# Variants of a nanobody against a putative endonuclease

The target is a putative endonuclease from Bacteroidota.

Target sequence: MYFTYILTNFSKTVLYIGVTNNLARRLAEHKEDAFNRKKSFCGRYKVFYLLYFEEFQWIQEAISREKELKNWRREKKERLISSQNPNWDFLDI

Starting nanobody, numbered sequentially along the chain: EVQLVESGGGLVQPGGSLTLSCAASGFTFRISNMAWYRQAPGKKRELVAYIFFKDRVKYMDSVKGRFTISRDNAKNSVYLQMNSLRAEDTAVYYCAKGRGRAGDYDESGVNYWGQGTLVTVSS

Predicted starting complex, target first:
């Protein structure tokens, strides 16, 4: 399975969209990057809290969805997140 | 290996009640969207009730107020309480694991299906 996912920082001011085949491992990598102060966007801005994800059978579907979400205005991304996670809880996997 | 095992089906009289259960394994249950679908003879399989990982729910119109979907993350289980049963509720009921994409409530939005449990509502 492949995942398109949305991360945020603690204050919920930044959104990051990514794709992976192993969501738990990828979240651990983002968190490690933040702890080690890596140069990546997520490491630099401490963006490793999971808000939302979608599952796909094929990587091309996940990539297409990622591109779609990246083109959306912030407000549209917020409505998508709130539709399934209305309290914007940090999801624990 | 993903497994969804339904139970609780049977024969019941009109106006009666049944509780369906689905035991899930092989995936992270607490962050998964779950659903009950049903298929009557000669009909397409249709959504009955959907429960999001944050416990928001959606029902088909004909079951609203009569059916209740719920989940127990500690037991990796999803339930369908069916009350005020009618003959038209007769069907095979399937537990399903959804993809979680908003708006994907038809069969294309299902990752995995259970084997089904038969519910017969008859006098």
């Amino acid at each position: 399975m492949y995942f398109t996912y949305i991360l945020t920082n603690f204050s919920k001011t930044v959104l990051y969209i990514g794709v992976t085949n192993n969501l738990a491992r990828r979240l651990a990598e983002h968190k490690e990057d933040a702890f080690n102060r890596k140069k990546s966007f997520c490491g630099r801005y401490k963006v490793f809290y999971l808000l939302y994800f979608e599952e796909f059978q094929w990587i091309q579907e996940a990539i297409s969805r990622e591109k779609e979400l990246k083109n959306w205005r912030r407000e549209k991304k917020e409505r998508l997140i709130s539709s399934q996670n209305p309290n914007w809880d940090f999801l624990d996997i | 290996e993903v497994q969804l095992v339904e139970s609780g089906g049977g024969l019941v009289q009109p106006g009666g009640s049944l509780t369906l259960s689905c035991a899930a394994s092989g995936f992270t249950f607490r962050i998964s969207n779950m659903a009950w679908y049903r298929q009557a003879p000669g009909k397409k399989r249709e959504l009955v009730a959907y429960i999001f990982f944050k416990d928001r729910v959606k029902y088909m119109d004909s079951v609203k107020g009569r059916f209740t979907i719920s989940r127990d993350n500690a037991k990796n289980s999803v339930y369908l309480q069916m009350n005020s049963l009618r003959a038209e509720d007769t069907a095979v009921y399937y537990c399903a694991k959804g993809r979680g994409r908003a708006g994907d409530y038809d069969e294309s939005g299902v990752n995995y299906w259970g084997q089904g449990t038969l519910v017969t509502v008859s006098s």

All structures and binding outcomes described here come from computation, not from measurement.

## R30N

The first variant carries R30N in CDR1, and the modelled interface deteriorates relative to the template, meaning the best design so far, here the starting nanobody. Binder R30 hydrogen-bonds to the backbone of target D92. Asparagine may be too short to do the same, although the variant's placement is too uncertain to tell.

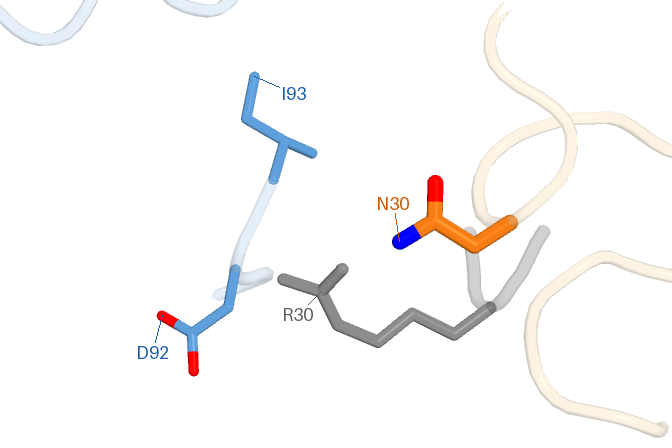
R30N near target D92 and I93, with the old side chain in gray, the new one in orange and target residues in blue. Each close-up shows one of several predicted models, with close polar atoms joined by dashes; the discussion ignores those that don't recur across predictions.

## R56K

With R56K in CDR2, the modelled interface is essentially unchanged. Lysine preserves the hydrogen bond to the backbone of target S83 but gives up arginine's packing against target P86, which suggests that this packing matters little. The template keeps R56.

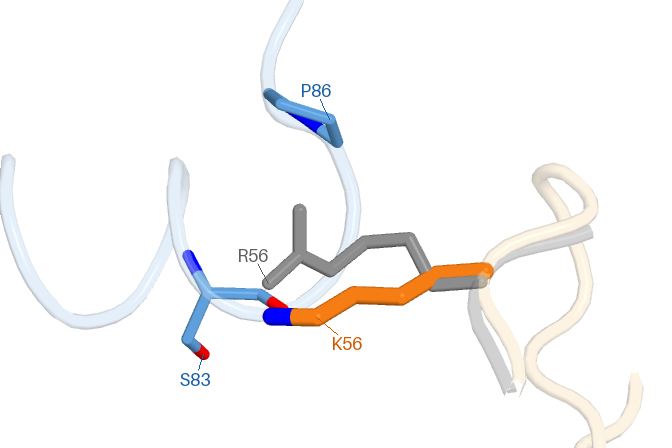
R56K beside target S83 and P86.

## F53L

Also in CDR2, F53L makes the modelled interface deteriorate. The binder's phenylalanine rests against target Q84, N85 and L91, whereas the leucine variant finds no reliable binding position. Both side chains are hydrophobic, so the size or flat shape of the ring probably matters.

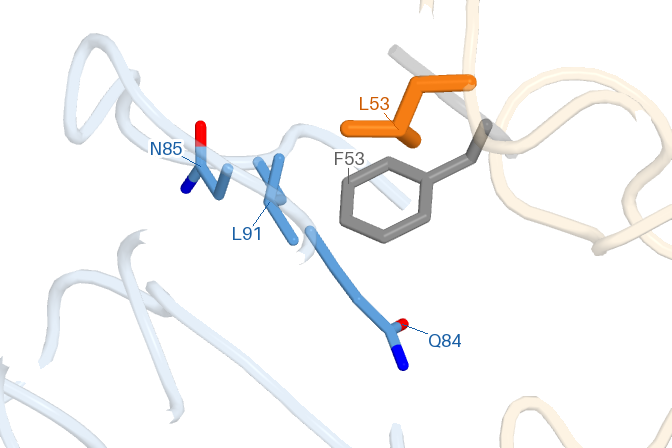
F53L laid onto the template's pose, with target Q84, N85 and L91.

## R101F

The modelled interface deteriorates when CDR3 receives R101F. Binder R101 lies along target E54, F56 and R65 and forms a salt bridge with target E68. Phenylalanine removes a positive charge from beside target R65, but it cannot pair with a glutamate. That may be a poor exchange, though the variant's own contacts are uncertain.

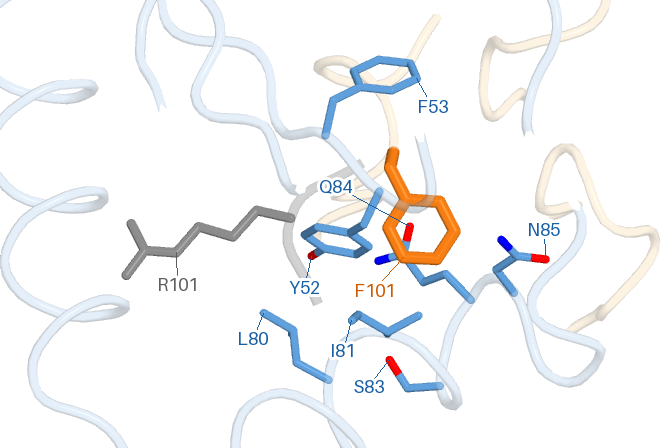
R101F laid onto the template's pose, with target residues including Y52, F53, L80 and Q84.

## R99Y

R99Y puts a tyrosine into CDR3, and the modelled interface deteriorates. Binder R99 makes a backbone-to-backbone hydrogen bond with target E55 and a salt bridge with target E61. The variant cannot be placed with confidence, but a neutral ring offers E61 no countercharge, which is a likely cost.

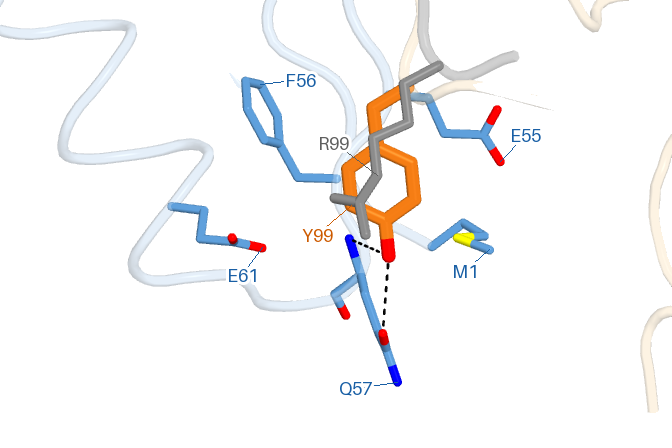
R99Y near target E55, F56, Q57 and E61.

## R99K

With R99K at the same position, the modelled interface improves greatly. Lysine retains both the backbone bond to target E55 and the salt bridge to E61, and it adds packing against target F56. Its slender, flexible chain plausibly fits beside the ring while still delivering a positive charge.

Other contacts shift too. Binder F53 gains target I93, binder A102 meets target Q84, and binder I31 leaves target F53. Binder R101 moves its salt bridge from target E68 to E54. The benefit may therefore extend beyond the lysine itself. R99K enters the template.

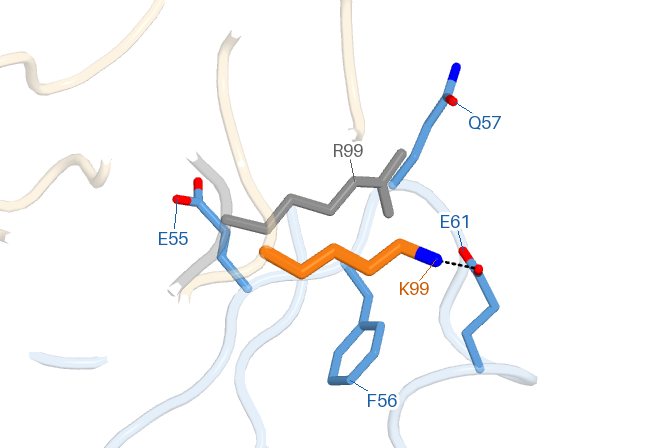
R99K with target E55, F56, Q57 and E61.

## F53N

In CDR2, F53N causes the modelled interface to deteriorate sharply. In the current template, binder F53 sits against a hydrophobic patch formed by target F53, L91 and I93. The variant has no dependable pose, consistent with a small polar amide being poorly suited to covering this patch.

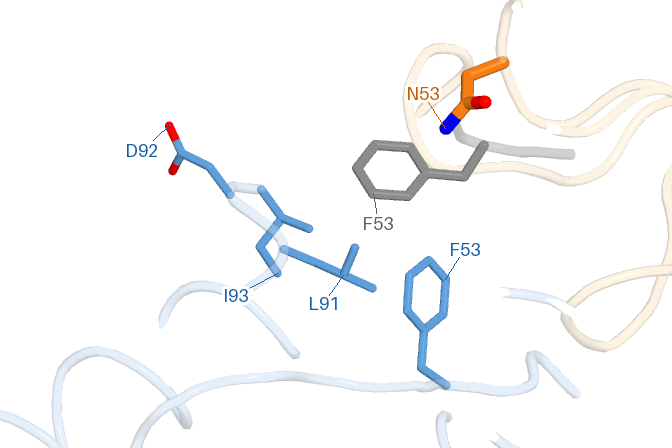
F53N laid onto the template's pose, with target F53, L91, D92 and I93.

## A102Q and N111H

This variant combines A102Q and N111H in CDR3, and the modelled interface deteriorates greatly. Binder A102 touches target Q84, while binder N111 lies against target M1 and F56 and hydrogen-bonds to the backbone of target E55 and Q57. Both replacements are larger and might crowd their sites. With the new pose uncertain and the changes made together, neither can be singled out.

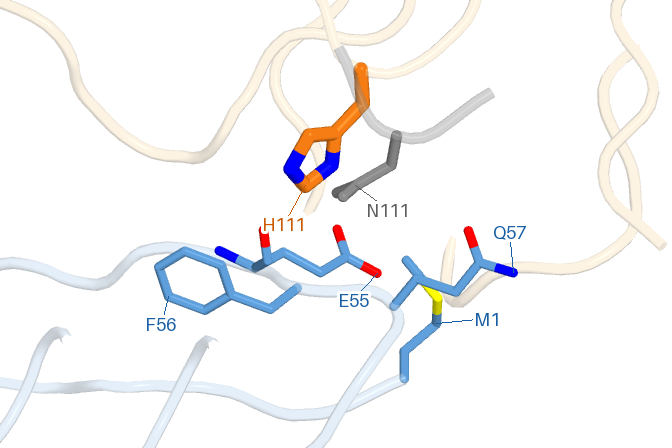
N111H near target M1, E55, F56 and Q57.

## A102G and G103D

When A102G and G103D are made together in CDR3, the modelled interface improves. Position 102 trades alanine's contact with target Q84 for a hydrogen bond from its own backbone to target Y52. Position 103, previously without a stable partner, now forms a salt bridge with target R65 and packs against L80, although its negative charge lies near target E54 and E68.

Elsewhere, the backbones of binder G100 and N111 gain hydrogen bonds to target Y52 and Q57, respectively, and binder R56 gains contact with target P86. Binder R101 loses its salt bridge to target E54, and N111 its packing on target F56. The loop seems to settle differently, but the credit cannot be divided between the changes. Both enter the template.

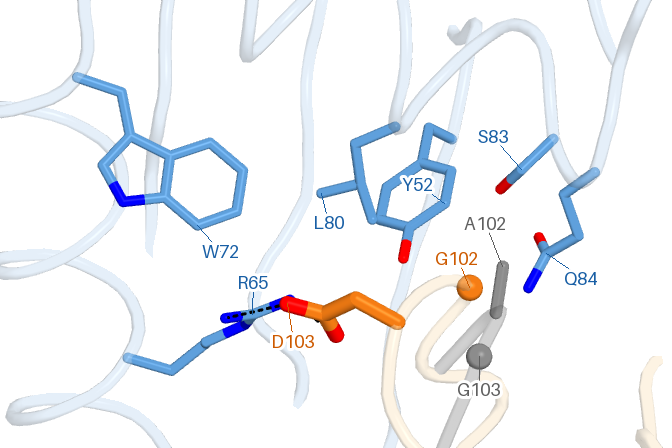
A102G and G103D with target residues including Y52, R65, L80 and Q84.

## R101Y

R101Y in CDR3 brings a large deterioration of the modelled interface. Binder R101 no longer has a salt bridge in this template, yet it still lies along target E54, F56 and R65. Tyrosine, like phenylalanine earlier, leaves the pose unresolved. This suggests that the site suits a long, flexible side chain better than a rigid ring, even with a like charge nearby.

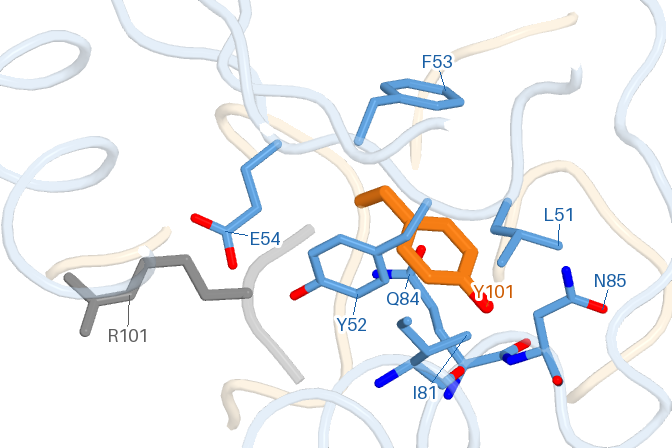
R101Y laid onto the template's pose, with target residues including Y52, F53, E54 and Q84.

## G109N

Further along CDR3, G109N leaves the modelled interface about the same. Neither residue makes lasting contact with the target. The backbone of binder G102 gains a hydrogen bond to target S83, while binder R101 loses contact with target F56, shifts that may offset each other. The template keeps G109.

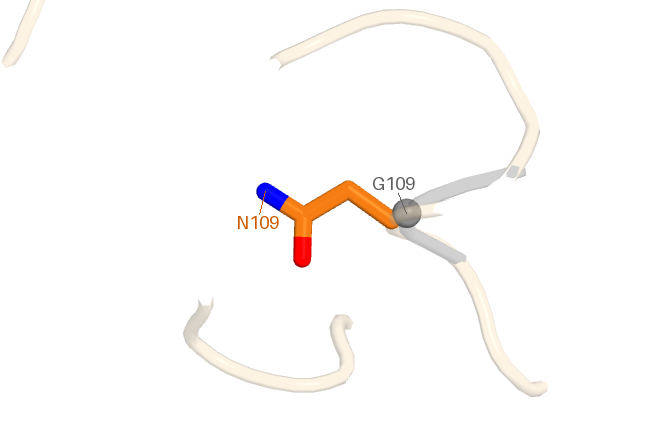
G109N, with no target residue close enough to be drawn.

## I31V

I31V shortens a CDR1 side chain by one carbon, and the modelled interface deteriorates sharply. Isoleucine reaches target I93, whereas valine touches target F53 instead. Binder F53 also leaves target F53 and I93 for Q84, and binder R56 loses its contact with Q84.

New hydrogen bonds, from binder R30 to the backbone of target D92 and from binder N33 to target Q84, do not compensate. Isoleucine appears to help seat the neighbouring phenylalanine on the hydrophobic patch.

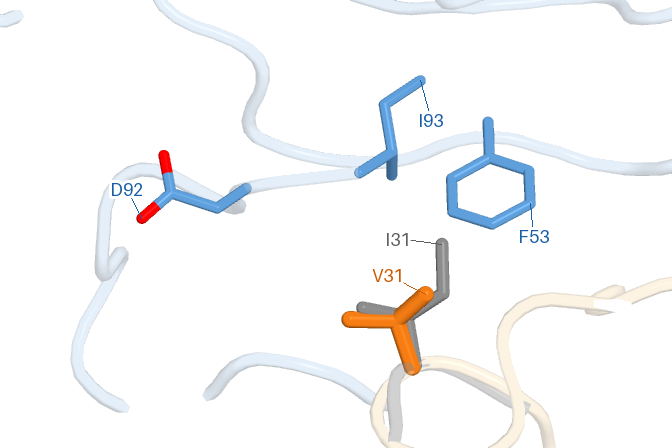
I31V with the template laid onto the variant's pose, near target F53, D92 and I93.

## N111T

The modelled interface deteriorates greatly with N111T in CDR3. Binder N111 packs against target M1 and Q57, hydrogen-bonds to the backbone of target E55, and bonds through its own backbone to Q57. Threonine merely rests against E55, and binder R101 loses contact with target F56. The shorter, branched side chain probably cannot reproduce the amide's hydrogen-bonding geometry.

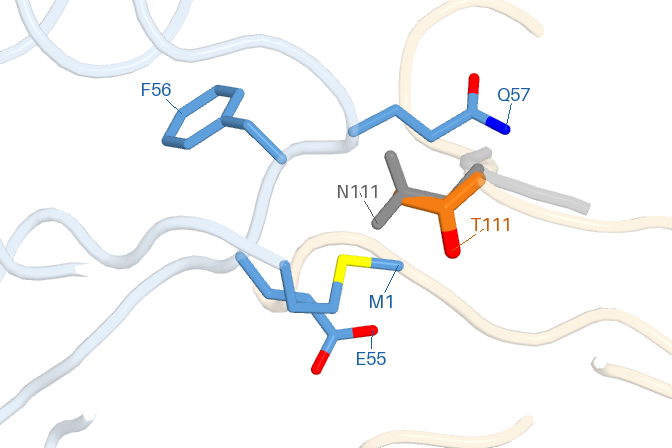
N111T beside target M1, E55, F56 and Q57.

## G102L

After G102L in CDR3, the modelled interface deteriorates severely. Leucine contacts target S83 and Q84, but the backbone hydrogen bond to target Y52 disappears. Binder R56, D103 and N111 also lose their packing against target Q84, L80 and Q57, respectively. The added bulk seems to keep the loop from lying close to the target.

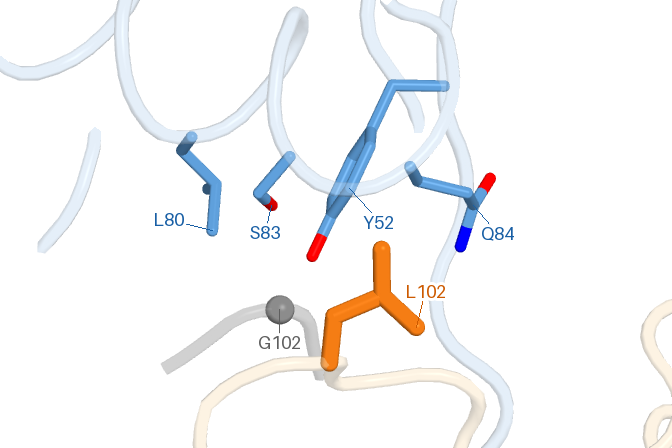
G102L with target Y52, L80, S83 and Q84.

## D106G

D106G removes an acidic side chain from CDR3, and the modelled interface improves. Neither residue has a persistent target contact, so the contacts do not explain the result. An effect on loop conformation or overall charge is possible. D106G enters the template.

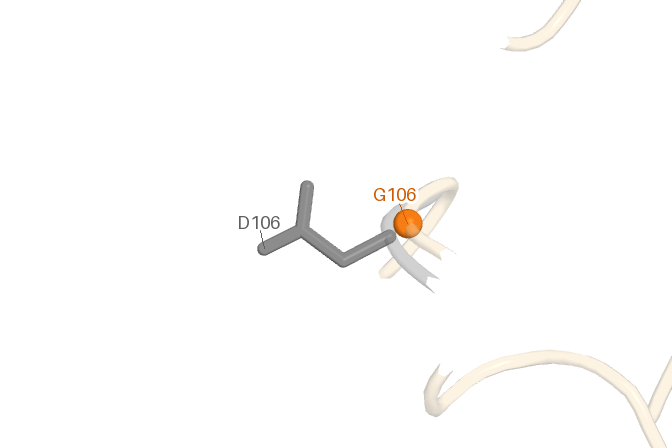
D106G, with no target residue near enough to be shown.

## G100T

With G100T in CDR3, the modelled interface deteriorates greatly. The backbone of binder G100 hydrogen-bonds to target Y52 and Q84, and the threonine variant has no well-defined placement. Glycine probably permits a close approach, or a backbone shape, that a branched side chain prevents.

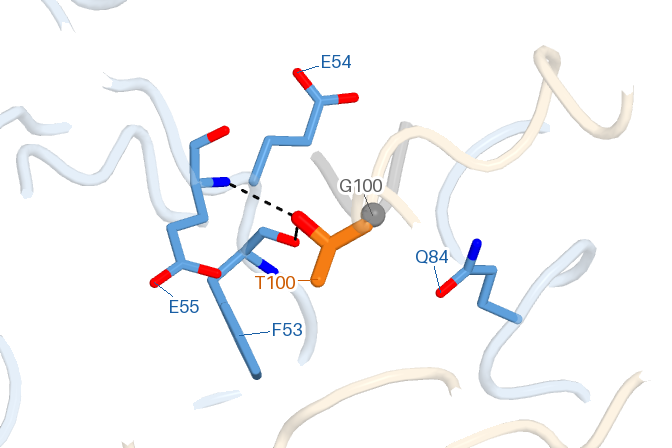
G100T near target F53, E54, E55 and Q84.

## G102M

G102M in CDR3 makes the modelled interface deteriorate. Methionine keeps the backbone bond to target Y52 and adds packing against target Y52, S83 and Q84, but binder G100 loses its hydrogen bond to Q84. As with leucine, the extra packing seems to come at the expense of neighbouring contacts.

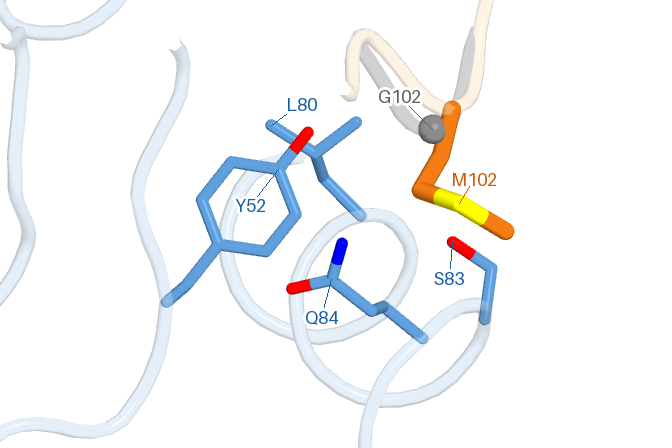
G102M beside target Y52, L80, S83 and Q84.

## R56Y

The modelled interface holds roughly steady with R56Y in CDR2. Tyrosine maintains the packing against target Q84 and P86 but drops the hydrogen bond to the backbone of target S83. Lysine earlier kept that bond and lost packing, so neither interaction appears essential alone. R56 stays in the template.

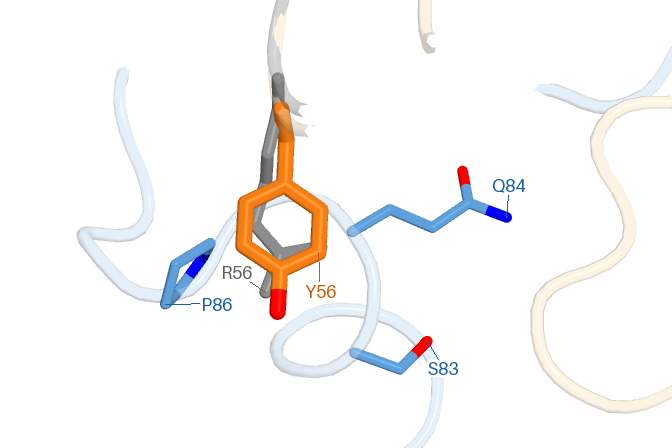
R56Y with target S83, Q84 and P86.

## I31M and G102F

Pairing I31M in CDR1 with G102F in CDR3 makes the modelled interface deteriorate sharply. Methionine touches target F3 and I93, just as isoleucine does in this template. Phenylalanine keeps the backbone bond to target Y52 and lies against Y52, S83 and Q84, while binder G100 again loses its bond to Q84. The resemblance to G102M points toward crowding at position 102, but a cost from I31M cannot be excluded.

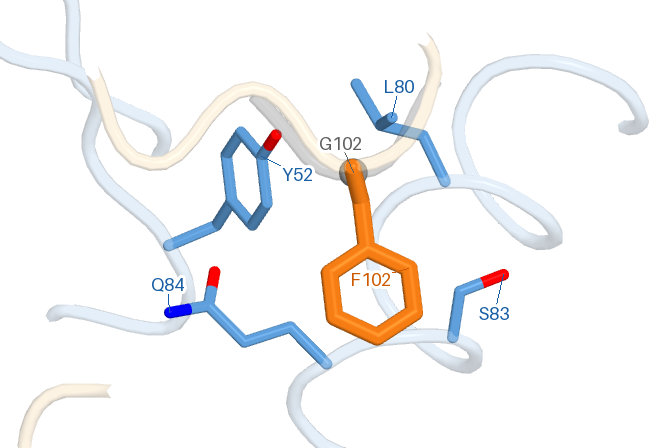
G102F near target Y52, L80, S83 and Q84.

## R99K, A102G, G103D and D106G together

The best design in the series carries R99K, A102G, G103D and D106G. Its modelled interface is greatly improved over that of the starting nanobody and is predicted with confidence.

Final sequence: EVQLVESGGGLVQPGGSLTLSCAASGFTFRISNMAWYRQAPGKKRELVAYIFFKDRVKYMDSVKGRFTISRDNAKNSVYLQMNSLRAEDTAVYYCAKGKGRGDDYGESGVNYWGQGTLVTVSS

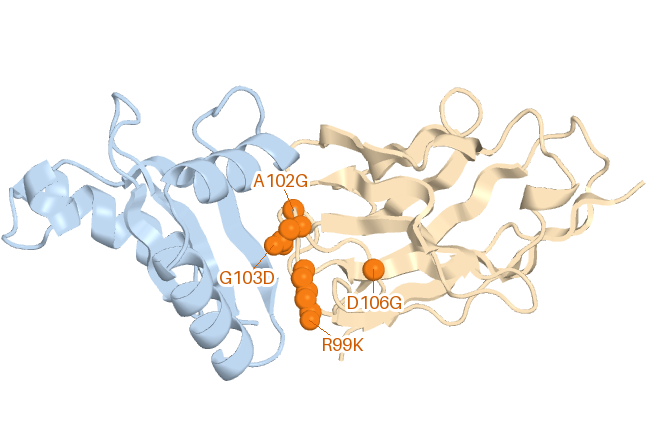
The whole final complex, with the target in pale blue, the binder in pale orange and side chains that differ from the start as orange spheres.

The predictions favor a binder that covers the target's hydrophobic patch of F3, F53, L91 and I93, using isoleucine at binder position 31 and phenylalanine at 53. Beside them, binder F52 and K54 contact target Q84 and L91, although neither is varied here.

In CDR3, the favored side chains are lysine at 99 to meet target E61 and F56, arginine at 101 to lie along target E54, F56 and R65, and asparagine at 111 to bond to the backbone of target E55. The untested binder K97 also pairs with E55. Glycines at 100 and 102 let the binder's backbone hydrogen-bond to target Y52. Aspartate at 103, favored in combination with G102, pairs with target R65, and glycine is preferred to aspartate at 106 for no evident contact reason.

Binder positions 56 and 109 tolerate the replacements tried. The predictions argue against smaller side chains at 31 and 53, aromatic rings at 99 and 101, threonine at 111, and added bulk at 100 or 102, even where that bulk creates new packing.